Antibody Fv variants against a Roseovarius DUF6455 domain-containing protein

Target, the DUF6455 domain-containing protein from Roseovarius: MTNVTFKKHADLVDRMANTLGVDLEEVMMEGRMTMDQLGDAVLSCTGCSCPGDCETWLAARQGSADEAPDYCRNADMLVRLREGKTA

Starting Fv, with each chain numbered sequentially: VH: EVQLVESGGGLVQPGGSLRLSCVASGLKSRAYAFSWVRQAPGKGLEWVSAIASRFPPAYYSDSVKGRFTISRDSSMNTLYLQMDSLRVEDTAVYFCARSKTGIILLLYPGGVEFEYWGQGTLVTVSS VL: QSVVTQPPSVSAAPGQKVTISCSGGSFVFVDNYVSWYQQLPGTAPKLLIYDDEKRQSGIPDRFSGSKSGTSATLDITGLQTGDEADYYCGTFDDKREQNVFGGGTKLTVL

This is the structural model for those sequences.
């Protein structure tokens, strides 16, 4: 995997989290997500067939949403984090 | 609305120390990577150091490794550069800069681009 | 000791097009994005282009970036006297694990 691909999907994961009301840095400081789990979320995102649709959806939101798109492979994890649970 | 203001520059003798500060305002609650970038008079830009967030790791150019230390305070609003064992060639304007995304540096040191810049603070190392 | 090379200067008349190149070894460009910065005299740098080709908010479309192989370019069309500045590319050097800038290109609008 190239650094370009990894950076693109790390950015998508972070933007998706923020849109769903999840601050990943705070989650990690609270011990609810490890660095390995963050890396796994990014790798899971690289397996998504819809990164263009994801970027478009994120751009349209400009802030917040209650639910991720149904194609998001990290949706369940992000909802758990929003609820105060572990990854 | 994001503003970065550097301070702490001045005149110092070779072998001396200075501590630079960069106060950021207008930040969202997201983690962001910050860097120091310097420019010697009449010369080009040189990246000095970066830190991803409140967490290690911190990254340094070879030219300053072992002499400079970057850190952030717990509020994430203030960035520091402790400069020790200063040399004449460290004379430069030092800019504080923020990347568009910060979480990337938690995973690897590359991938920063400098979206916001302060106006710089001058460090002069001269006897 | 990564080398990211830019021409020291370029020039063209108002209204013309100029291309500024940025090139390096495989360790610099193969896996990493390139960004472009404008520095007007006496000011801080300003981000023009990120992720090889994306324009920063507020940057007119007469500025464009591209990357192919181990080379990147910044194209400026419709040159204006206000474009007279120093231009830098920036990227990441995988071998040295540090961020690097090209040496800079002075654009003169004649």
């Amino acid at each position: 995997m190239t650094n370009v691909t990894f950076k693109k999907h790390a950015d998508l994961v972070d933007r998706m989290a923020n849109t769903l009301g999840v601050d990943l840095e705070e989650v990690m400081m609270e011990g609810r997500m490890t660095m390995d789990q963050l890396g796994d979320a990014v790798l899971s995102c690289t397996g998504c067939s819809c990164p263009g649709d994801c970027e478009t959806w994120l751009a349209a939101r400009q802030g917040s949403a209650d639910e991720a798109p149904d194609y998001c492979r990290n949706a369940d994890m992000l909802v758990r984090l929003r609820e105060g649970k572990t990854a | 609305e994001v503003q970065l203001v550097e301070s702490g520059g001045g005149l110092v003798q070779p072998g001396g120390s200075l501590r630079l500060s960069c106060v950021a305002s207008g930040l969202k609650s997201r983690a962001y990577a910050f860097s120091w970038v310097r420019q010697a008079p009449g010369k080009g830009l040189e990246w000095v150091s970066a830190i991803a967030s409140r967490f290690p790791p911190a990254y340094y150019s070879d030219s300053v490794k072992g002499r400079f230390t970057i850190s952030r305070d717990s509020s994430m609003n203030t960035l520091y550069l402790q400069m020790d064992s200063l040399r004449v060639e460290d004379t430069a304007v030092y800019f504080c800069a923020r990347s568009k995304t910060g979480i990337i540096l938690l995973l690897y040191p590359g991938g920063v681009e400098f979206e916001y810049w302060g106006q710089g603070t001058l460090v002069t190392v001269s006897s | 000791q990564s080398v990211v090379t830019q021409p020291p200067s370029v020039s063209a008349a108002p209204g013309q097009k100029v291309t500024i190149s940025c090139s390096g070894g495989s360790f610099v460009f193969v896996d990493n994005y390139v960004s472009w910065y404008q520095q007007l005299p006496g000011t801080a740098p300003k981000l023009l282009i990120y992720d090889d080709e994306k324009r920063q908010s507020g940057i007119p479309d007469r500025f464009s970036g591209s990357k192919s192989g181990t080379s990147a370019t910044l194209d400026i069309t419709g040159l204006q006297t206000g474009d007279e500045a120093d231009y830098y590319c920036g990227t990441f050097d995988d071998k040295r694990e540090q961020n690097v800038f090209g040496g800079g290109t002075k654009l003169t609008v004649l």

Nothing here is measured; all structures and effects on binding are computed predictions.

Heavy L106K/E113P is predicted to lower affinity sharply. In the starting design, heavy L106 rests on target M35 and heavy E113 forms a salt bridge with target K7. The variant has no reliable pose. Putting a charge beside methionine and removing the lysine's partner could each hurt, and neither substitution is carried forward.

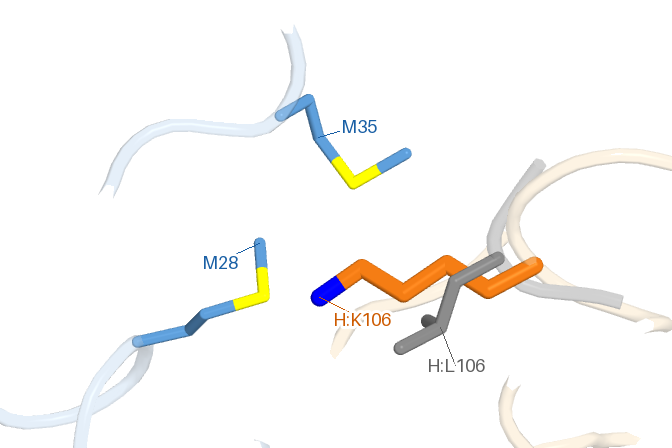
Heavy L106K near target M28 and M35, with the old side chain in gray, the new one in orange and target residues in blue. These views use one predicted model apiece and draw its polar contacts as dashes; the description keeps to bonds found in a majority of the models.

Against the starting design, heavy L105R is predicted to bind worse. Heavy L105 has no stable target contact to lose, and the variant cannot be placed with confidence, so the contacts offer no explanation. Leucine stays.

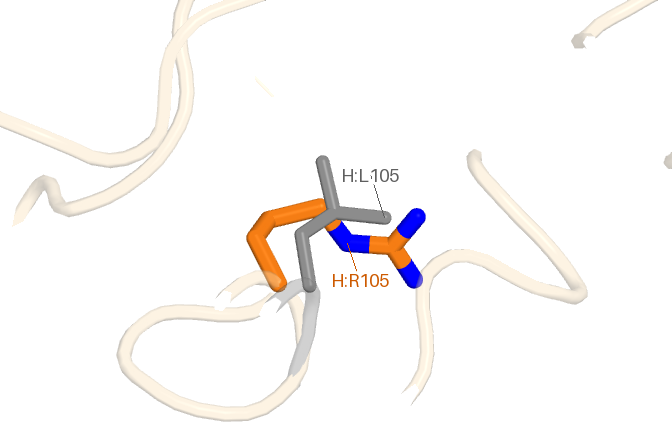
Heavy L105R, with no target residue near enough to be drawn.

Heavy I103P/I104A raises predicted affinity by a wide margin. Heavy I103 lies against target D14, L24 and L38, while the proline sits on L24 and E25. Heavy I104 touches target K7 and A10, while the alanine nestles against A10, V13 and L38 and hydrogen bonds to D14 through its backbone. Heavy L105 also reaches the target, though heavy L106 leaves target M35. A stiffer, less bulky CDR-H3 tip may sit closer to the helix, but the two effects cannot be separated. This variant becomes the current lead.

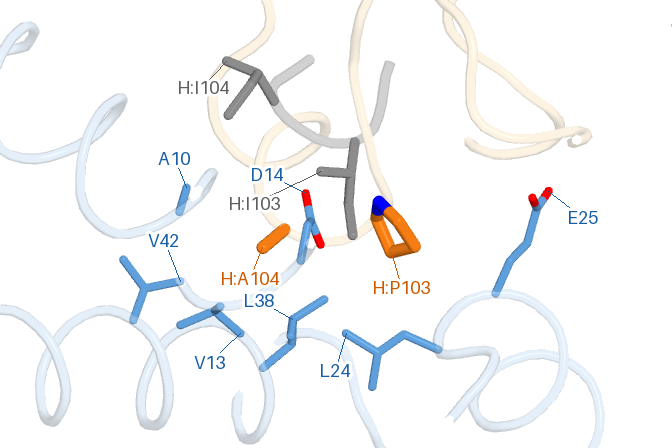
Heavy I103P/I104A among target A10, V13, D14, L24, E25 and L38, with the old binder laid onto the new pose.

With heavy F55M/light Y33K, predicted binding weakens greatly. Heavy F55 covers target M28 and M29, whereas methionine finds no lasting contact. Light Y33 lies along target V4 and K7, whereas lysine forms a salt bridge with D11, and the pose shifts. The new charge pair apparently cannot make up for the two lost aromatic rings. The current lead stands.

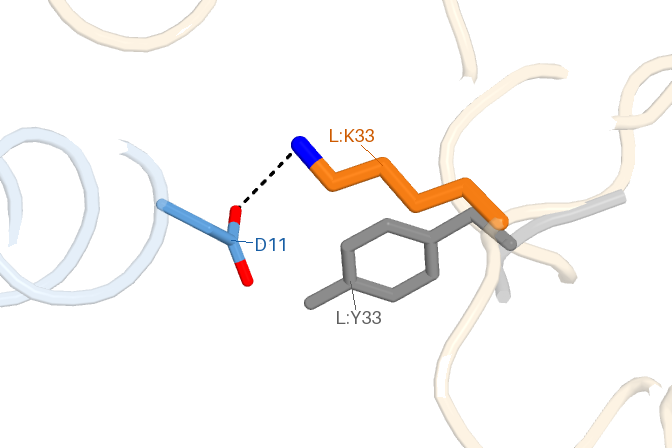
Light Y33K and target D11, with the old binder laid onto the new pose.

Given heavy R54F, the binder is predicted to bind better. Both side chains lie against target E25 and M29, but phenylalanine gives up the arginine's salt bridge to E25. Heavy S29 now hydrogen bonds to that glutamate, and heavy R30 contacts target M29. An aromatic ring plausibly suits this methionine-rich surface while a neighbor satisfies the acid. The variant takes over as the current lead.

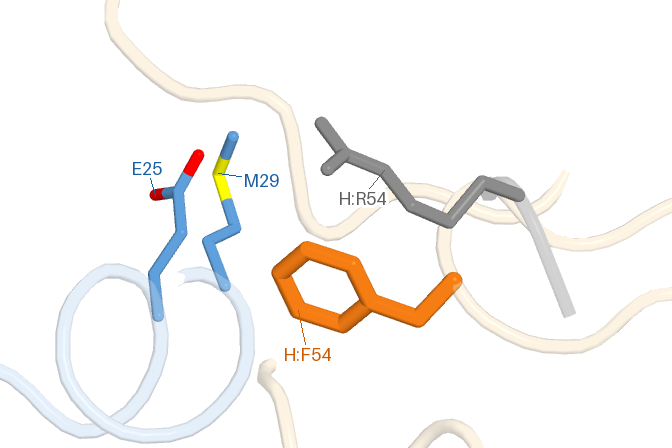
Heavy R54F beside target E25 and M29, with the old binder laid onto the new pose.

In the model, heavy A31L probably boosts affinity. Alanine and leucine both touch target E25, and leucine may cover more of its aliphatic stem. Nearby, heavy F54 replaces heavy F55 against target M35, while heavy L105 loses target A10 and D11. The substitution joins the current lead.

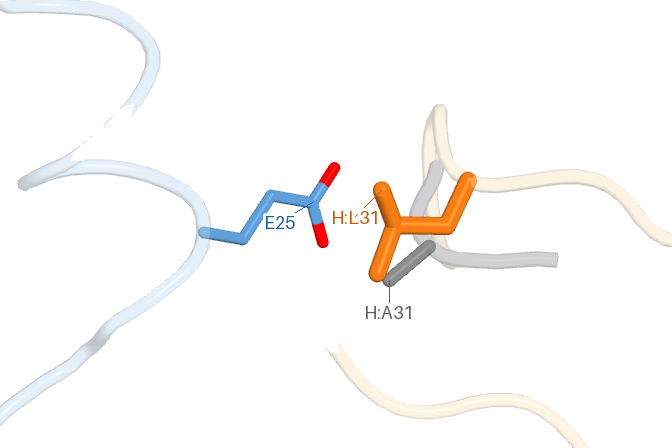
Heavy A31L against target E25.

Compared with the current lead, heavy P103S/L105H is predicted to be far worse. Heavy S103 trades the proline's contacts with target L24 and E25 for hydrogen bonds to D14 and a contact with L38. Heavy L105 lies on target K7 and bonds to D14 through its backbone, but histidine holds neither contact. Heavy A104 also leaves target A10 and V13, suggesting that the new hydrogen bonds come at the cost of the loop's fit. Neither substitution is kept.

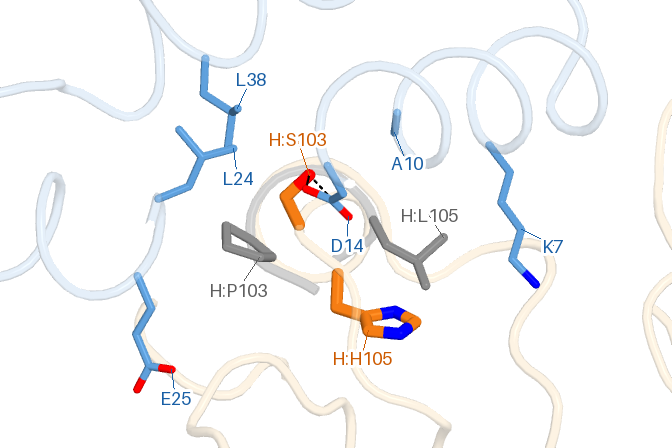
Heavy P103S/L105H with target K7, A10, D14, L24, E25 and L38.

Heavy L107S/light D31A lowers predicted affinity steeply. Heavy L107 fits against target F6, M35 and L38, a nonpolar patch that the small, polar serine only grazes. Light A31 keeps the aspartate's backbone hydrogen bonds to target N3 and V4 but loses its contact with T2. The uncovered patch seems the likelier cause, although the pair leaves that open. The current lead is unchanged.

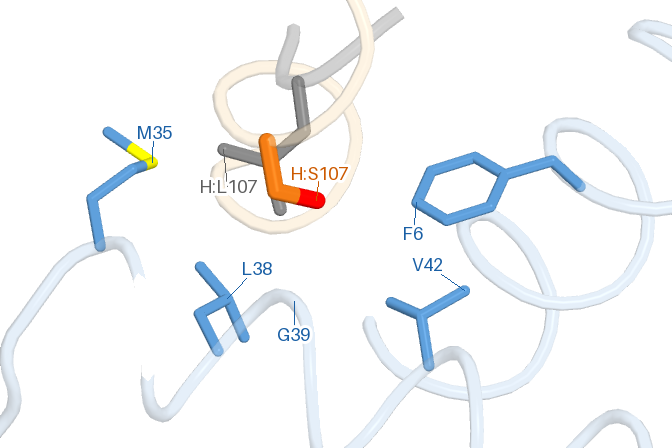
Heavy L107S facing target F6, M35, L38, G39 and V42.

With heavy L107A/light Y33D, modelled binding falls off severely, and no dependable pose emerges. Alanine is probably too short to span target F6, M35 and L38 as leucine does. Aspartate lacks the broad ring that light Y33 lays on target V4 and K7, even though its charge complements the lysine. Either loss could be responsible, and both substitutions are dropped.

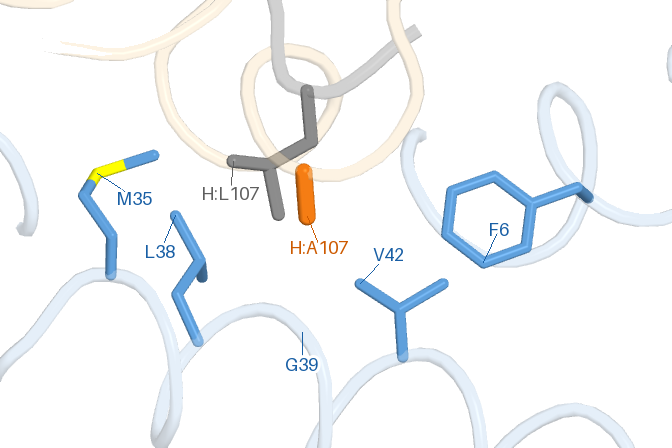
Heavy L107A beside target F6, M35, L38, G39 and V42.

If the binder carries heavy G102T/L105R, it is expected to bind better. Heavy G102 only brushes target D14, while threonine lies against it and adds a hydrogen bond. Heavy R105 keeps the leucine's contact with target K7 and backbone bond to D14, despite bringing a positive charge near the lysine. Heavy Y108 gains target A10 and V42, and light D51 loses its salt bridge to target K7. Heavy L105R alone fares worse in the starting design, so the threonine or the intervening substitutions may be what accommodates it. The pair enters the current lead.

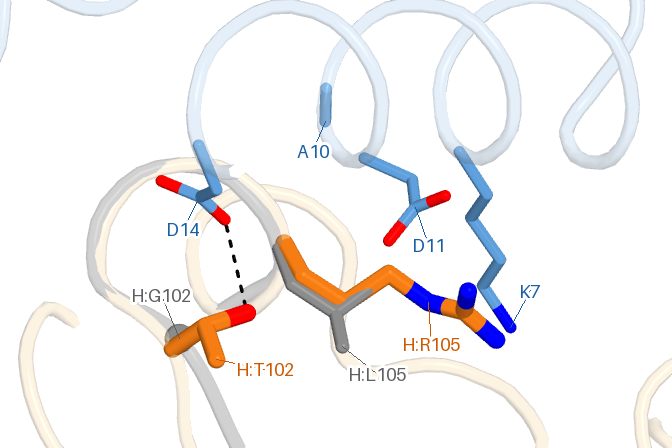
Heavy G102T/L105R with target K7, A10, D11 and D14.

According to the model, heavy G111A probably cuts affinity drastically. Glycine only skims target K7, and alanine makes no consistent contact. Elsewhere, heavy R105 gains a salt bridge to target D11, but heavy T102 no longer packs against target D14 and heavy A104 leaves target V13. The loop may need a backbone shape that glycine adopts more easily, and glycine is retained.

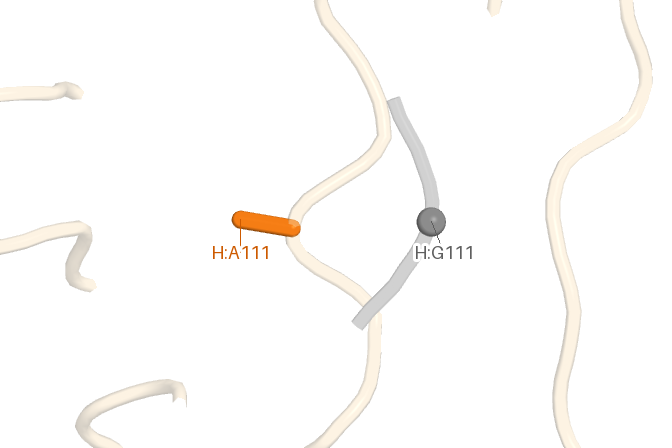
Heavy G111A, with the old binder laid onto the new pose and no target residue near enough to be drawn.

Relative to the current lead, heavy T102N is computed to bind far worse. Asparagine still touches target D14, but its hydrogen bond goes to D11 instead. Heavy A104 and R105 both lose their backbone bonds to target D14, although the arginine gains a salt bridge to target D11. The shorter, branched threonine seems to keep the loop aligned on target D14, and it remains in place.

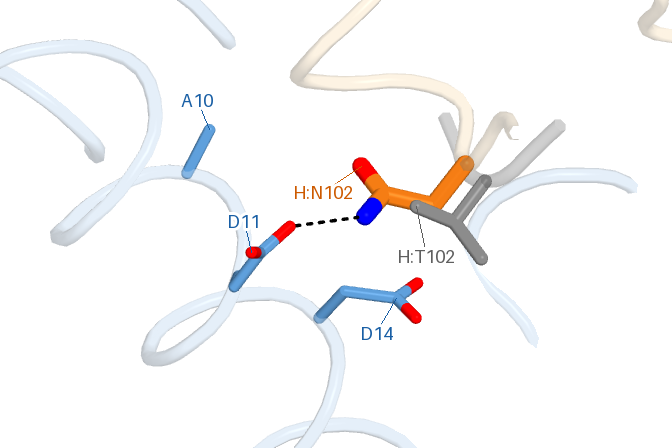
Heavy T102N near target A10, D11 and D14.

Heavy R30L leaves predicted affinity about the same. Both residues hydrogen bond to target E25 through the backbone and lie against M29, so the arginine's charge appears to add little. The current lead keeps arginine.

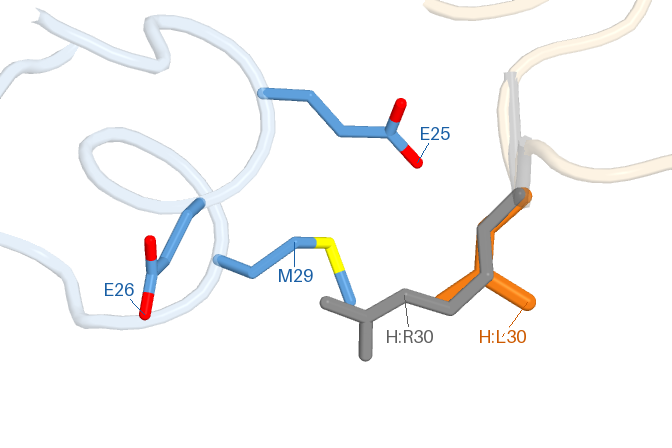
Heavy R30L beside target E25, E26 and M29.

With heavy P103H, predicted binding drops markedly. Proline fits against target L24 and E25, while the histidine variant has no trustworthy pose. The larger ring may crowd the site, or the loop may depend on proline's rigidity, which would also fit the serine variant. Proline stays.

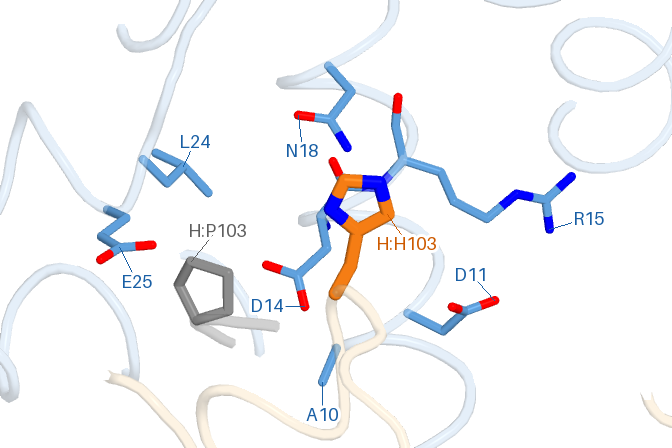
Heavy P103H near target D14, N18, L24 and E25, with the variant laid onto the earlier design's pose.

Given heavy L31F/light Y33W, the binder is expected to bind much worse. Heavy F31 extends the leucine's contact with target E25 to M28 and M29, but heavy F54 loses target M28. Light W33 touches target D11 in place of the tyrosine's V4 and K7, and heavy A104 leaves target V13. The larger rings seem to disturb existing packing, though neither can be blamed individually. The pair is not adopted.

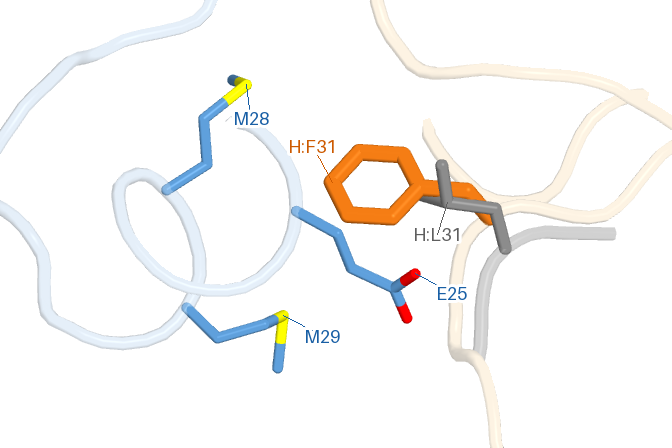
Heavy L31F against target E25, M28 and M29.

The best design overall carries heavy A31L/R54F/G102T/I103P/I104A/L105R with the light chain unchanged. It has a confidently modelled interface and is predicted to bind far better than the starting Fv.

Final sequence: VH: EVQLVESGGGLVQPGGSLRLSCVASGLKSRLYAFSWVRQAPGKGLEWVSAIASFFPPAYYSDSVKGRFTISRDSSMNTLYLQMDSLRVEDTAVYFCARSKTTPARLLYPGGVEFEYWGQGTLVTVSS VL: QSVVTQPPSVSAAPGQKVTISCSGGSFVFVDNYVSWYQQLPGTAPKLLIYDDEKRQSGIPDRFSGSKSGTSATLDITGLQTGDEADYYCGTFDDKREQNVFGGGTKLTVL

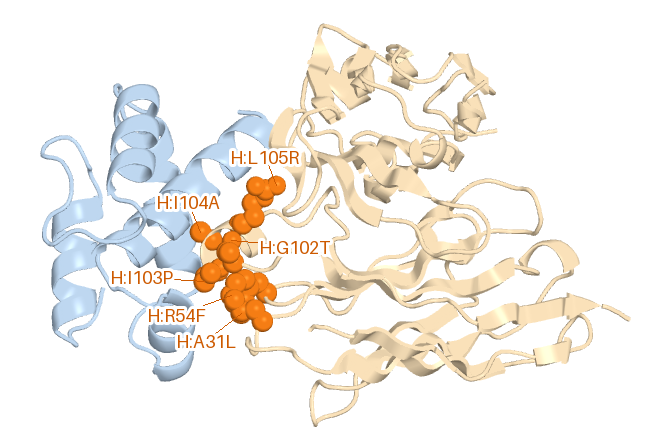
The final complex, with the target in pale blue, the binder in pale orange and side chains that differ from the start as orange spheres.

For this target, the predictions favor a compact CDR-H3 tip anchored on target D14. That means threonine at heavy 102 to hydrogen bond to it, proline at heavy 103 against target L24 and E25, and alanine at heavy 104 against target A10, V13 and L38. The backbones of heavy 104 and 105 also bond to target D14, while arginine at heavy 105 appears to depend on its surroundings.

Around this anchor, the predictions favor nonpolar cover: phenylalanine at heavy 54 on target M28 and M35, leucine at heavy 31 on target E25, and leucine at heavy 107 on target M35 and L38. Heavy Y108, never varied, spans target F6, K7, A10 and V42, and light Y33 covers target V4 and K7. Heavy 30 accepts arginine or leucine.

The predictions argue against replacing heavy T102 with asparagine, heavy P103 with histidine or heavy G111 with alanine. Shrinking heavy L107 and replacing light Y33 also look risky, though both are tested only in pairs. Several variants gain a salt bridge to target D11 and still have much lower predicted affinity, so that contact looks like a poor trade for close packing.